The target is a Gammaproteobacteria protein annotated as containing a putative pyridoxamine 5'-phosphate oxidase domain.

Target sequence: MSEMLSIDRLRAESARFGTSPYLLTQGNDGRPHAVAVSIEWQGDRILTRTGTRSVANADARPLLSLLWPPIEAGGYSLIVDGDGCVIGSGADARISVTPTRGVLHRPDTSAASAARGCGSDCIPLLS

Starting nanobody, numbered sequentially along the chain: EVQLVESGGGQVETGGSLRLSCQASGSISGIRFMAWFRQRPGKEREFVATIEIDSDSTTYGSSVKGRFTISRDNAKSTVYLQMNSLKPEDTAVYYCYADRLKDFSWGQGTQVTVSS

This is the structural model for those sequences.
Amino acid sequence: MSEMLSIDRLRAESARFGTSPYLLTQGNDGRPHAVAVSIEWQGDRILTRTGTRSVANADARPLLSLLWPPIEAGGYSLIVDGDGCVIGSGADARISVTPTRGVLHRPDTSAASAARGCGSDCIPLLS
Amino acid sequence: EVQLVESGGGQVETGGSLRLSCQASGSISGIRFMAWFRQRPGKEREFVATIEIDSDSTTYGSSVKGRFTISRDNAKSTVYLQMNSLKPEDTAVYYCYADRLKDFSWGQGTQVTVSS
Repeated sequence: MSEMLSIDRLRAESARFGTSPYLLTQGNDGRPHAVAVSIEWQGDRILTRTGTRSVANADARPLLSLLWPPIEAGGYSLIVDGDGCVIGSGADARISVTPTRGVLHRPDTSAASAARGCGSDCIPLLS
Repeated sequence: EVQLVESGGGQVETGGSLRLSCQASGSISGIRFMAWFRQRPGKEREFVATIEIDSDSTTYGSSVKGRFTISRDNAKSTVYLQMNSLKPEDTAVYYCYADRLKDFSWGQGTQVTVSS
């Protein structure tokens, strides 16, 4: 198999981490807004339903992130950046996130990492 | 690189059972988890089940939880998917997946057809 970044690899990792990440949006004041959500994949998009603040943020500022904490202590977090689009209205509103970048990330405190001036261990999944 | 070969697919009646196998070979050292995905006709590939290699911890997709069981045989580098109480909507090509953090592999897939 060719060594290519793909949405399928991101989907595989997302499945392993589960369906309850945090959705990160940005309000008018520039402060990140973070809420726990439930997600589902629909094709190559990630759908989630959330409160009115996150919906308003996504509508105004569509660049979003999803964050899954490590499954176990010391493990990687899964971070997905994407473009949000609000679908529907009122209580039925959902945010559809089209992933544009995915990465596994953890702090890297090894002596080798410190010597290179790098404080993290990052594995790209989609870019 | 890891090579994955699925087997055990076939045709079965609604309510029946089927057991899929996926054998990993090649550079199998360092596999973190193996998984099953499926692609139903006209649909995108979807998650079915995972198993962590070190801990045997498992997770399942909501549509198969309680009906499917993922397991493995440590001695043979083989992962299984036991599928019980099969429904027509379980008709799909089932794919095995293995992840070693820095790379990953998919199998070629095996067809499962559930007739009414």

All structures here are computed, so every effect on binding is a prediction, not a measurement.

## Trial 1

Q: What's the verdict on Phe33Asn/Leu101Lys in the starting nanobody?

A: Very unfavourable, with much weaker predicted binding. In the template (the best design so far), CDR1's Phe33 lies against target Glu13 and Arg16. CDR3's Leu101 touches target Tyr76 and Ile123, and its backbone hydrogen-bonds to Arg9. The variant cannot be placed reliably, perhaps because both hydrophobic side chains become polar.

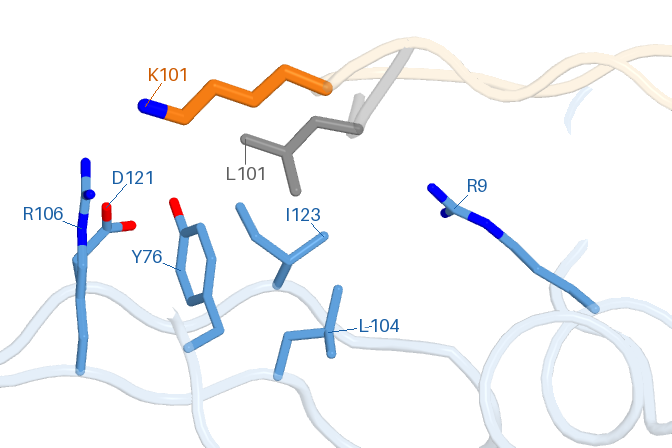
Leu101Lys overlaid on the template's pose near target Arg9, Tyr76 and Ile123, with the old side chain gray, the new one orange and target residues blue. The close-ups each come from a single predicted structure, whose polar contacts are dashed; some don't hold up in repeat predictions, and the text doesn't count them.

## Trial 2

Q: If Ser57Arg were made, would you expect a stronger or weaker binder?

A: Stronger, by prediction. Ser57 in CDR2 has no lasting hold on the target. The longer arginine hydrogen-bonds to the backbone of target Arg16 and rests against Ile71, which probably explains the gain. This variant becomes the template.

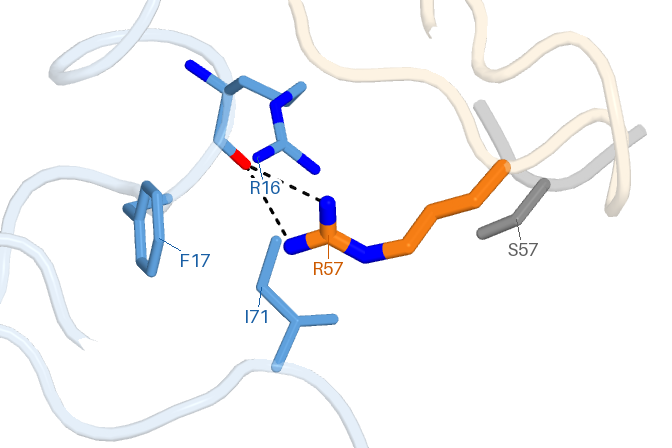
Ser57Arg with target Arg16, Phe17 and Ile71.

## Trial 3

Q: Is Arg32Thr/Lys102Arg/Asp103Asn predicted to bind more strongly or weakly than the template?

A: More weakly. CDR1's Arg32 forms a salt bridge with target Glu13, despite lying near the like-charged Arg9 and Arg16, whereas threonine makes no consistent contact. In CDR3, Arg102 keeps the Ile123 contact and adds a salt bridge to target Asp121, while residue 103 still only grazes Arg9. The lost Glu13 bridge may outweigh the new one, and the template stays.

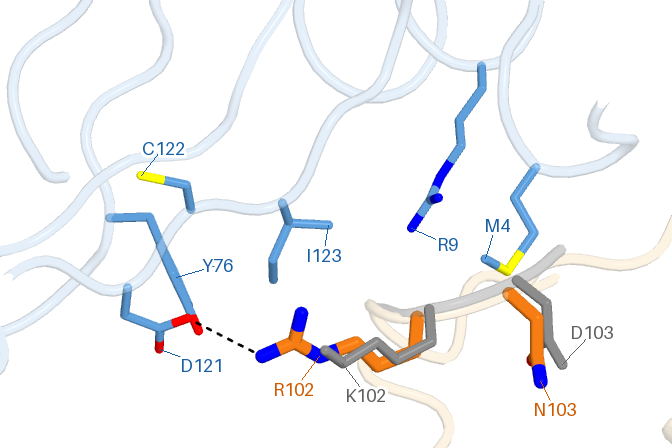
Lys102Arg/Asp103Asn with target Arg9, Asp121 and Ile123.

## Trial 4

Q: What's the verdict on Phe33Gly?

A: Very unfavourable: predicted binding is much weaker. The template's Phe33 covers Ala12, Glu13 and Arg16 on a target helix, and with glycine no dependable binding mode emerges. This lone substitution shows that the position matters, probably because the ring supplies a broad packing surface.

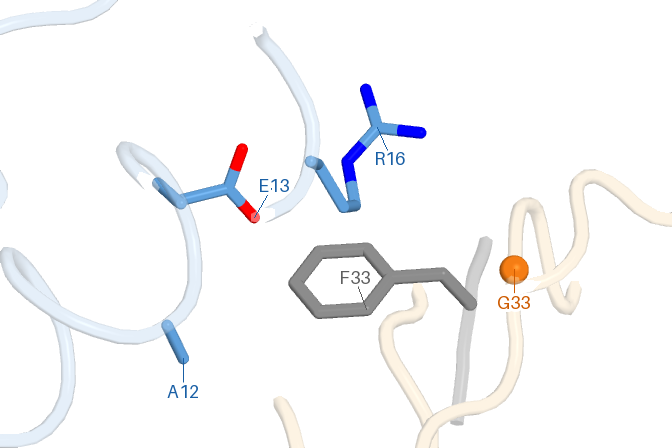
Phe33Gly with target Ala12, Glu13 and Arg16.

## Trial 5

Q: If Ile28Val/Phe104Val were made, would you expect a stronger or weaker binder?

A: Stronger, in the model. Neither residue at CDR1 position 28 engages the target consistently, and CDR3's Val104 sits against target Arg9 as phenylalanine did. The contacts do not explain the gain. Both substitutions join the template.

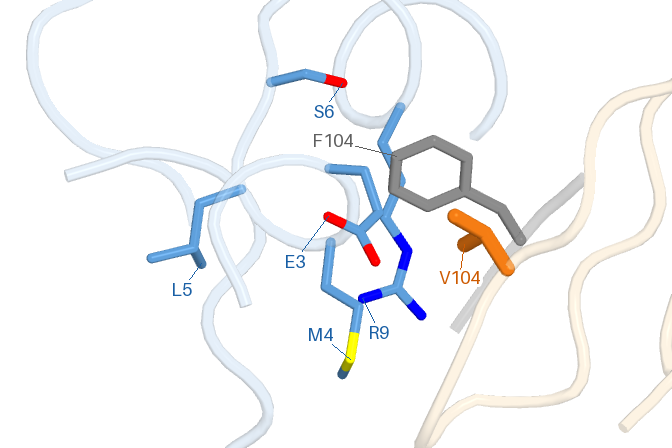
Phe104Val with target Met4 and Arg9.

## Trial 6

Q: Is Tyr97Leu predicted to bind more strongly or weakly than the template?

A: More weakly. Tyr97, at the base of CDR3, meets target Ala12, while leucine loses steady contact. Framework Phe37 picks up target Arg11, apparently without compensating. Leucine may be too short to stand in for the ring, and tyrosine is kept.

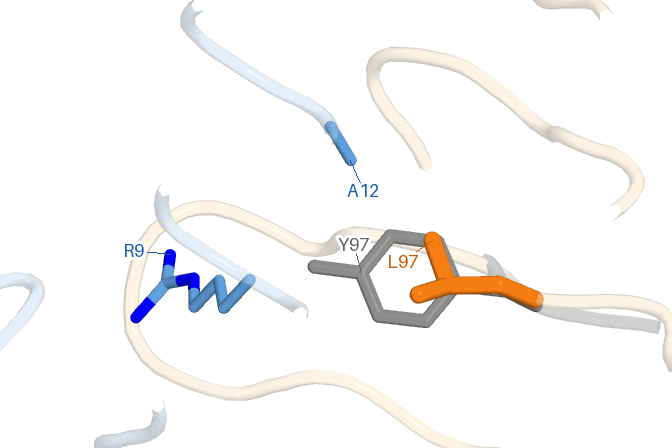
Tyr97Leu with target Arg9 and Ala12.

## Trial 7

Q: What's the verdict on Arg32Glu/Phe33Asp/Lys102Val?

A: Very unfavourable, with a large predicted loss of binding. The variant has no trustworthy placement. It removes the side chains that bridge to target Glu13, cover the helix and touch Ile123. Two acids might seem suited to target Arg9 and Arg16, but they could also repel Glu13, and losing Phe33 may be enough by itself.

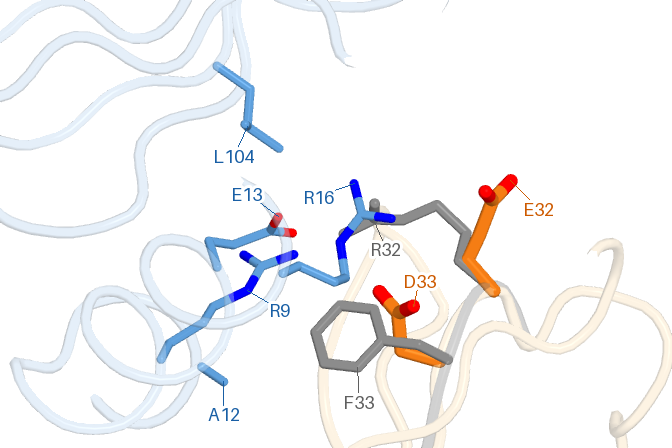
Arg32Glu/Phe33Asp overlaid on the template's pose near target Arg9, Ala12, Glu13 and Arg16.

## Trial 8

Q: If Glu52Phe/Arg57His were made, would you expect a stronger or weaker binder?

A: Much weaker, by prediction. Both CDR2 residues hold target Arg16 in the template, Glu52 through packing and a salt bridge, Arg57 through a hydrogen bond to its backbone. The variant's position on the target is uncertain. Phenylalanine cannot form the salt bridge and histidine has less reach, so both holds may be gone.

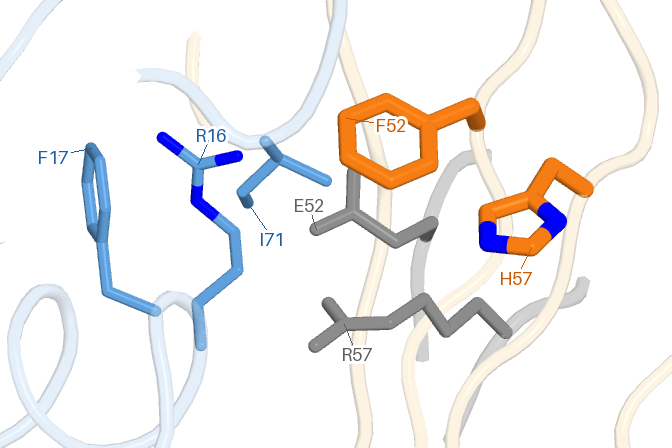
Glu52Phe/Arg57His with target Arg16, Phe17 and Ile71.

## Trial 9

Q: Is Arg32Pro/Asp103Ile predicted to bind more strongly or weakly than the template?

A: Far more weakly, and no reliable complex emerges. Asp103 only brushes target Met4, so suspicion falls on position 32, though neither change is isolated. Proline cannot keep the salt bridge to target Glu13 and may also distort CDR1 beside Phe33.

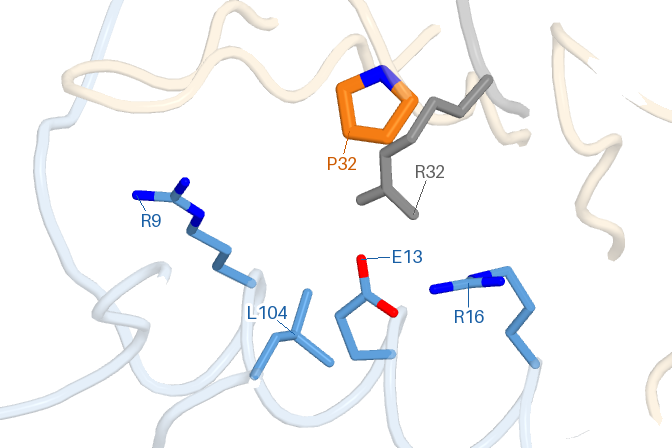
Arg32Pro with target Arg9, Glu13 and Arg16.

## Trial 10

Q: What's the verdict on Thr59Val/Asp99Tyr/Val104Ser?

A: Very unfavourable: modelled binding falls sharply. In the template, CDR2's Thr59 touches target Ala15, while CDR3's Asp99 forms a salt bridge with target Arg9 and Val104 leans on the same arginine. The variant cannot be positioned with confidence. Removing both a countercharge and a nonpolar neighbour from Arg9 is a plausible cause.

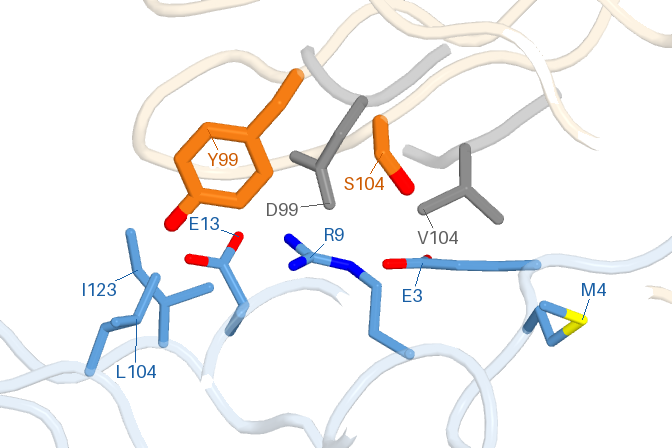
Asp99Tyr/Val104Ser with target Met4, Arg9 and Glu13.

## Trial 11

Q: If Phe33Trp/Leu101Tyr were made, would you expect a stronger or weaker binder?

A: Much weaker, in the model. Trp33 keeps phenylalanine's contacts and adds a hydrogen bond to target Glu13. Tyr101, however, retains only target Ile123, losing Tyr76 and the backbone hydrogen bond to Arg9, and binder Lys102 slips off Ile123. This suggests that tyrosine fits poorly at 101, though tryptophan is not tested separately.

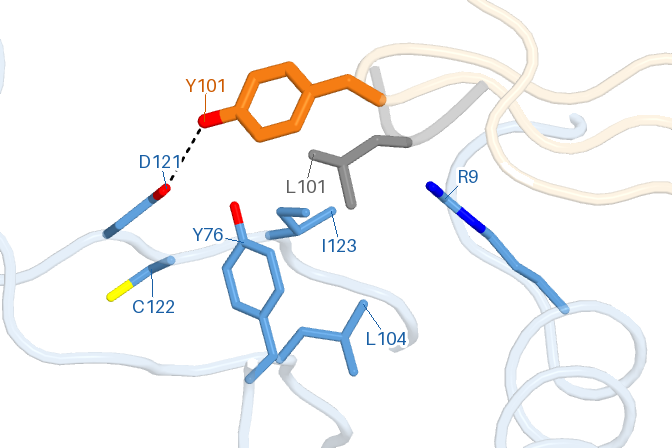
Leu101Tyr with target Arg9, Tyr76 and Ile123.

## Trial 12

Q: Is Glu52Asp/Lys102Arg/Asp103Ser predicted to bind more strongly or weakly than the template?

A: More strongly. The shorter Asp52 keeps the salt bridge to target Arg16 but no longer packs against it. Arg102 still meets target Ile123, and Ser103 still skims Met4. Framework Phe47 gains contact with target Ala12 as Tyr97 loses it. These shifts do not clearly explain the gain, and all three substitutions enter the template together.

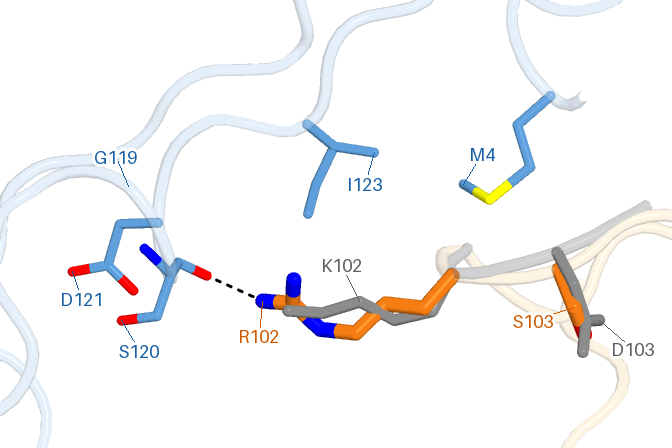
Lys102Arg/Asp103Ser with target Met4, Asp121 and Ile123.

## Trial 13

Q: What's the verdict on Leu101Gly/Ser103Asn?

A: Unfavourable, with weaker predicted binding. Gly101 keeps the backbone hydrogen bond to target Arg9 but loses Tyr76 and Ile123, and Asn103 gives up a marginal contact with Met4. Binder Arg102 and Val104 also leave Ile123 and Met4 respectively, although Arg57 gains Ile71. The backbone bond appears insufficient without leucine's hydrophobic packing.

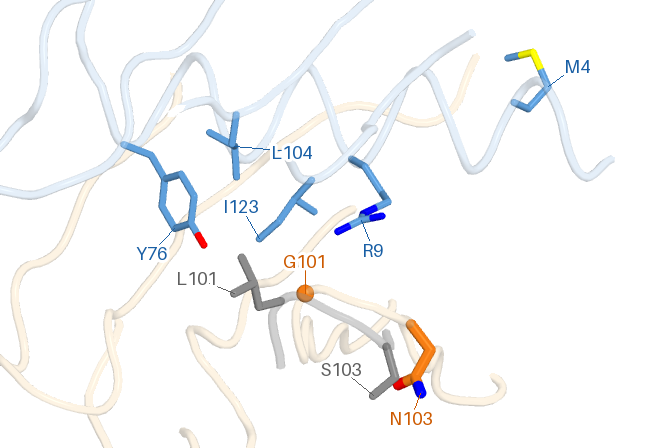
Leu101Gly/Ser103Asn with target Met4, Arg9, Tyr76 and Ile123.

## Trial 14

Q: If Leu101Asn/Arg102Glu were made, would you expect a stronger or weaker binder?

A: Weaker, by prediction. Asn101 keeps only target Ile123, and the backbone hydrogen bond to Arg9 passes to binder Arg100. Glu102 leaves Ile123 and just grazes Met4. Binder Arg57 gains Ile71, but Phe47 loses Ala12 and Val104 loses Met4. Reduced nonpolar packing probably accounts for the decline, and the template stays.

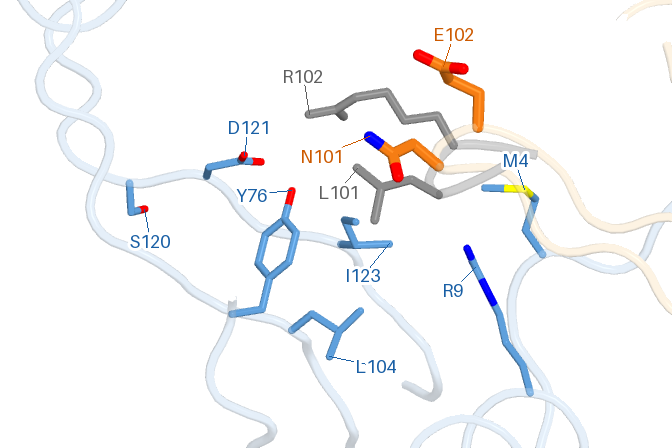
Leu101Asn/Arg102Glu with target Met4, Arg9, Tyr76 and Ile123.

## Trial 15

Q: Is Thr50Met/Arg57Phe/Tyr97Gln predicted to bind more strongly or weakly than the template?

A: Far more weakly. CDR2's Met50 adds target Ala15 to threonine's contact with Arg16, but Phe57 cannot make arginine's hydrogen bond and only brushes those residues. Gln97, like tyrosine in this template, touches the target lightly, and binder Phe47 loses Ala12. The missing hydrogen bond is a likely contributor, given trial 2.

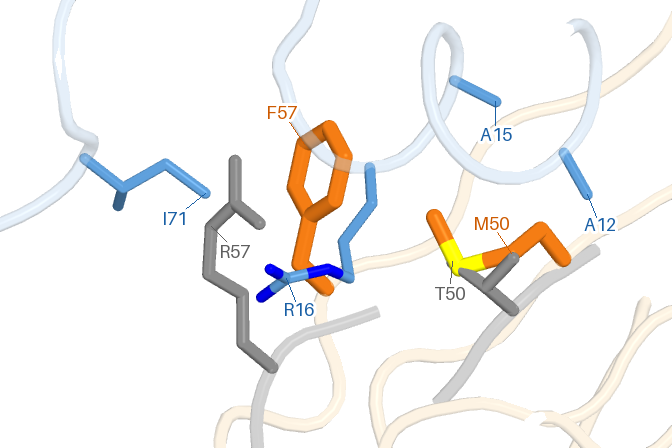
Thr50Met/Arg57Phe with target Ala12, Ala15, Arg16 and Ile71.

## What the predictions favour

The best design comes from trial 12 and carries Ile28Val/Glu52Asp/Ser57Arg/Lys102Arg/Asp103Ser/Phe104Val. It is predicted to bind far better than the starting nanobody, with a confidently modelled interface.

Final sequence: EVQLVESGGGQVETGGSLRLSCQASGSVSGIRFMAWFRQRPGKEREFVATIDIDSDRTTYGSSVKGRFTISRDNAKSTVYLQMNSLKPEDTAVYYCYADRLRSVSWGQGTQVTVSS

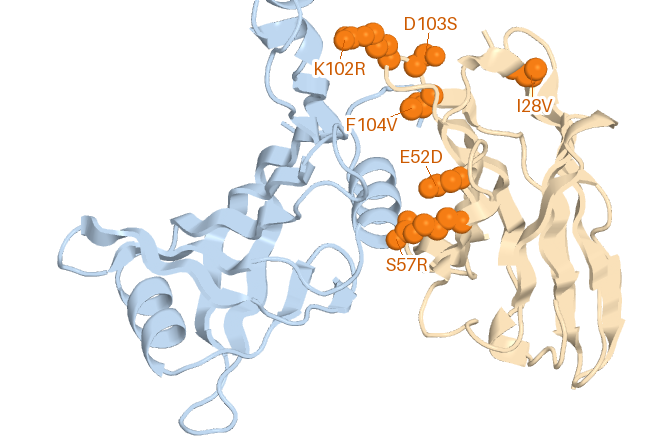
The final complex, with the target pale blue, the binder pale orange and side chains that differ from the start as orange spheres.

The predictions favour a binder that covers the target helix from Asp8 to Arg16 and complements its charges. Binder Asp99 pairs with Arg9, Arg32 with Glu13, Asp52 with Arg16 and framework Arg45 with Asp8, while arginine at 57 reaches the backbone of Arg16. An aromatic ring at 33 covers the helix, supported by framework Phe37, Phe47 and Trp106, and tyrosine is preferred to leucine at 97.

Beside the helix, the models favour leucine at binder position 101 against target Tyr76 and Ile123, a long basic side chain at 102 against Ile123, and valine at 104 against Met4 and Arg9.

Above all, avoid stripping the ring from position 33. Variants that replace Leu101 or Arg57, or remove the charge at 32, 52 or 99, also fare worse in the predictions, although those changes always come with others.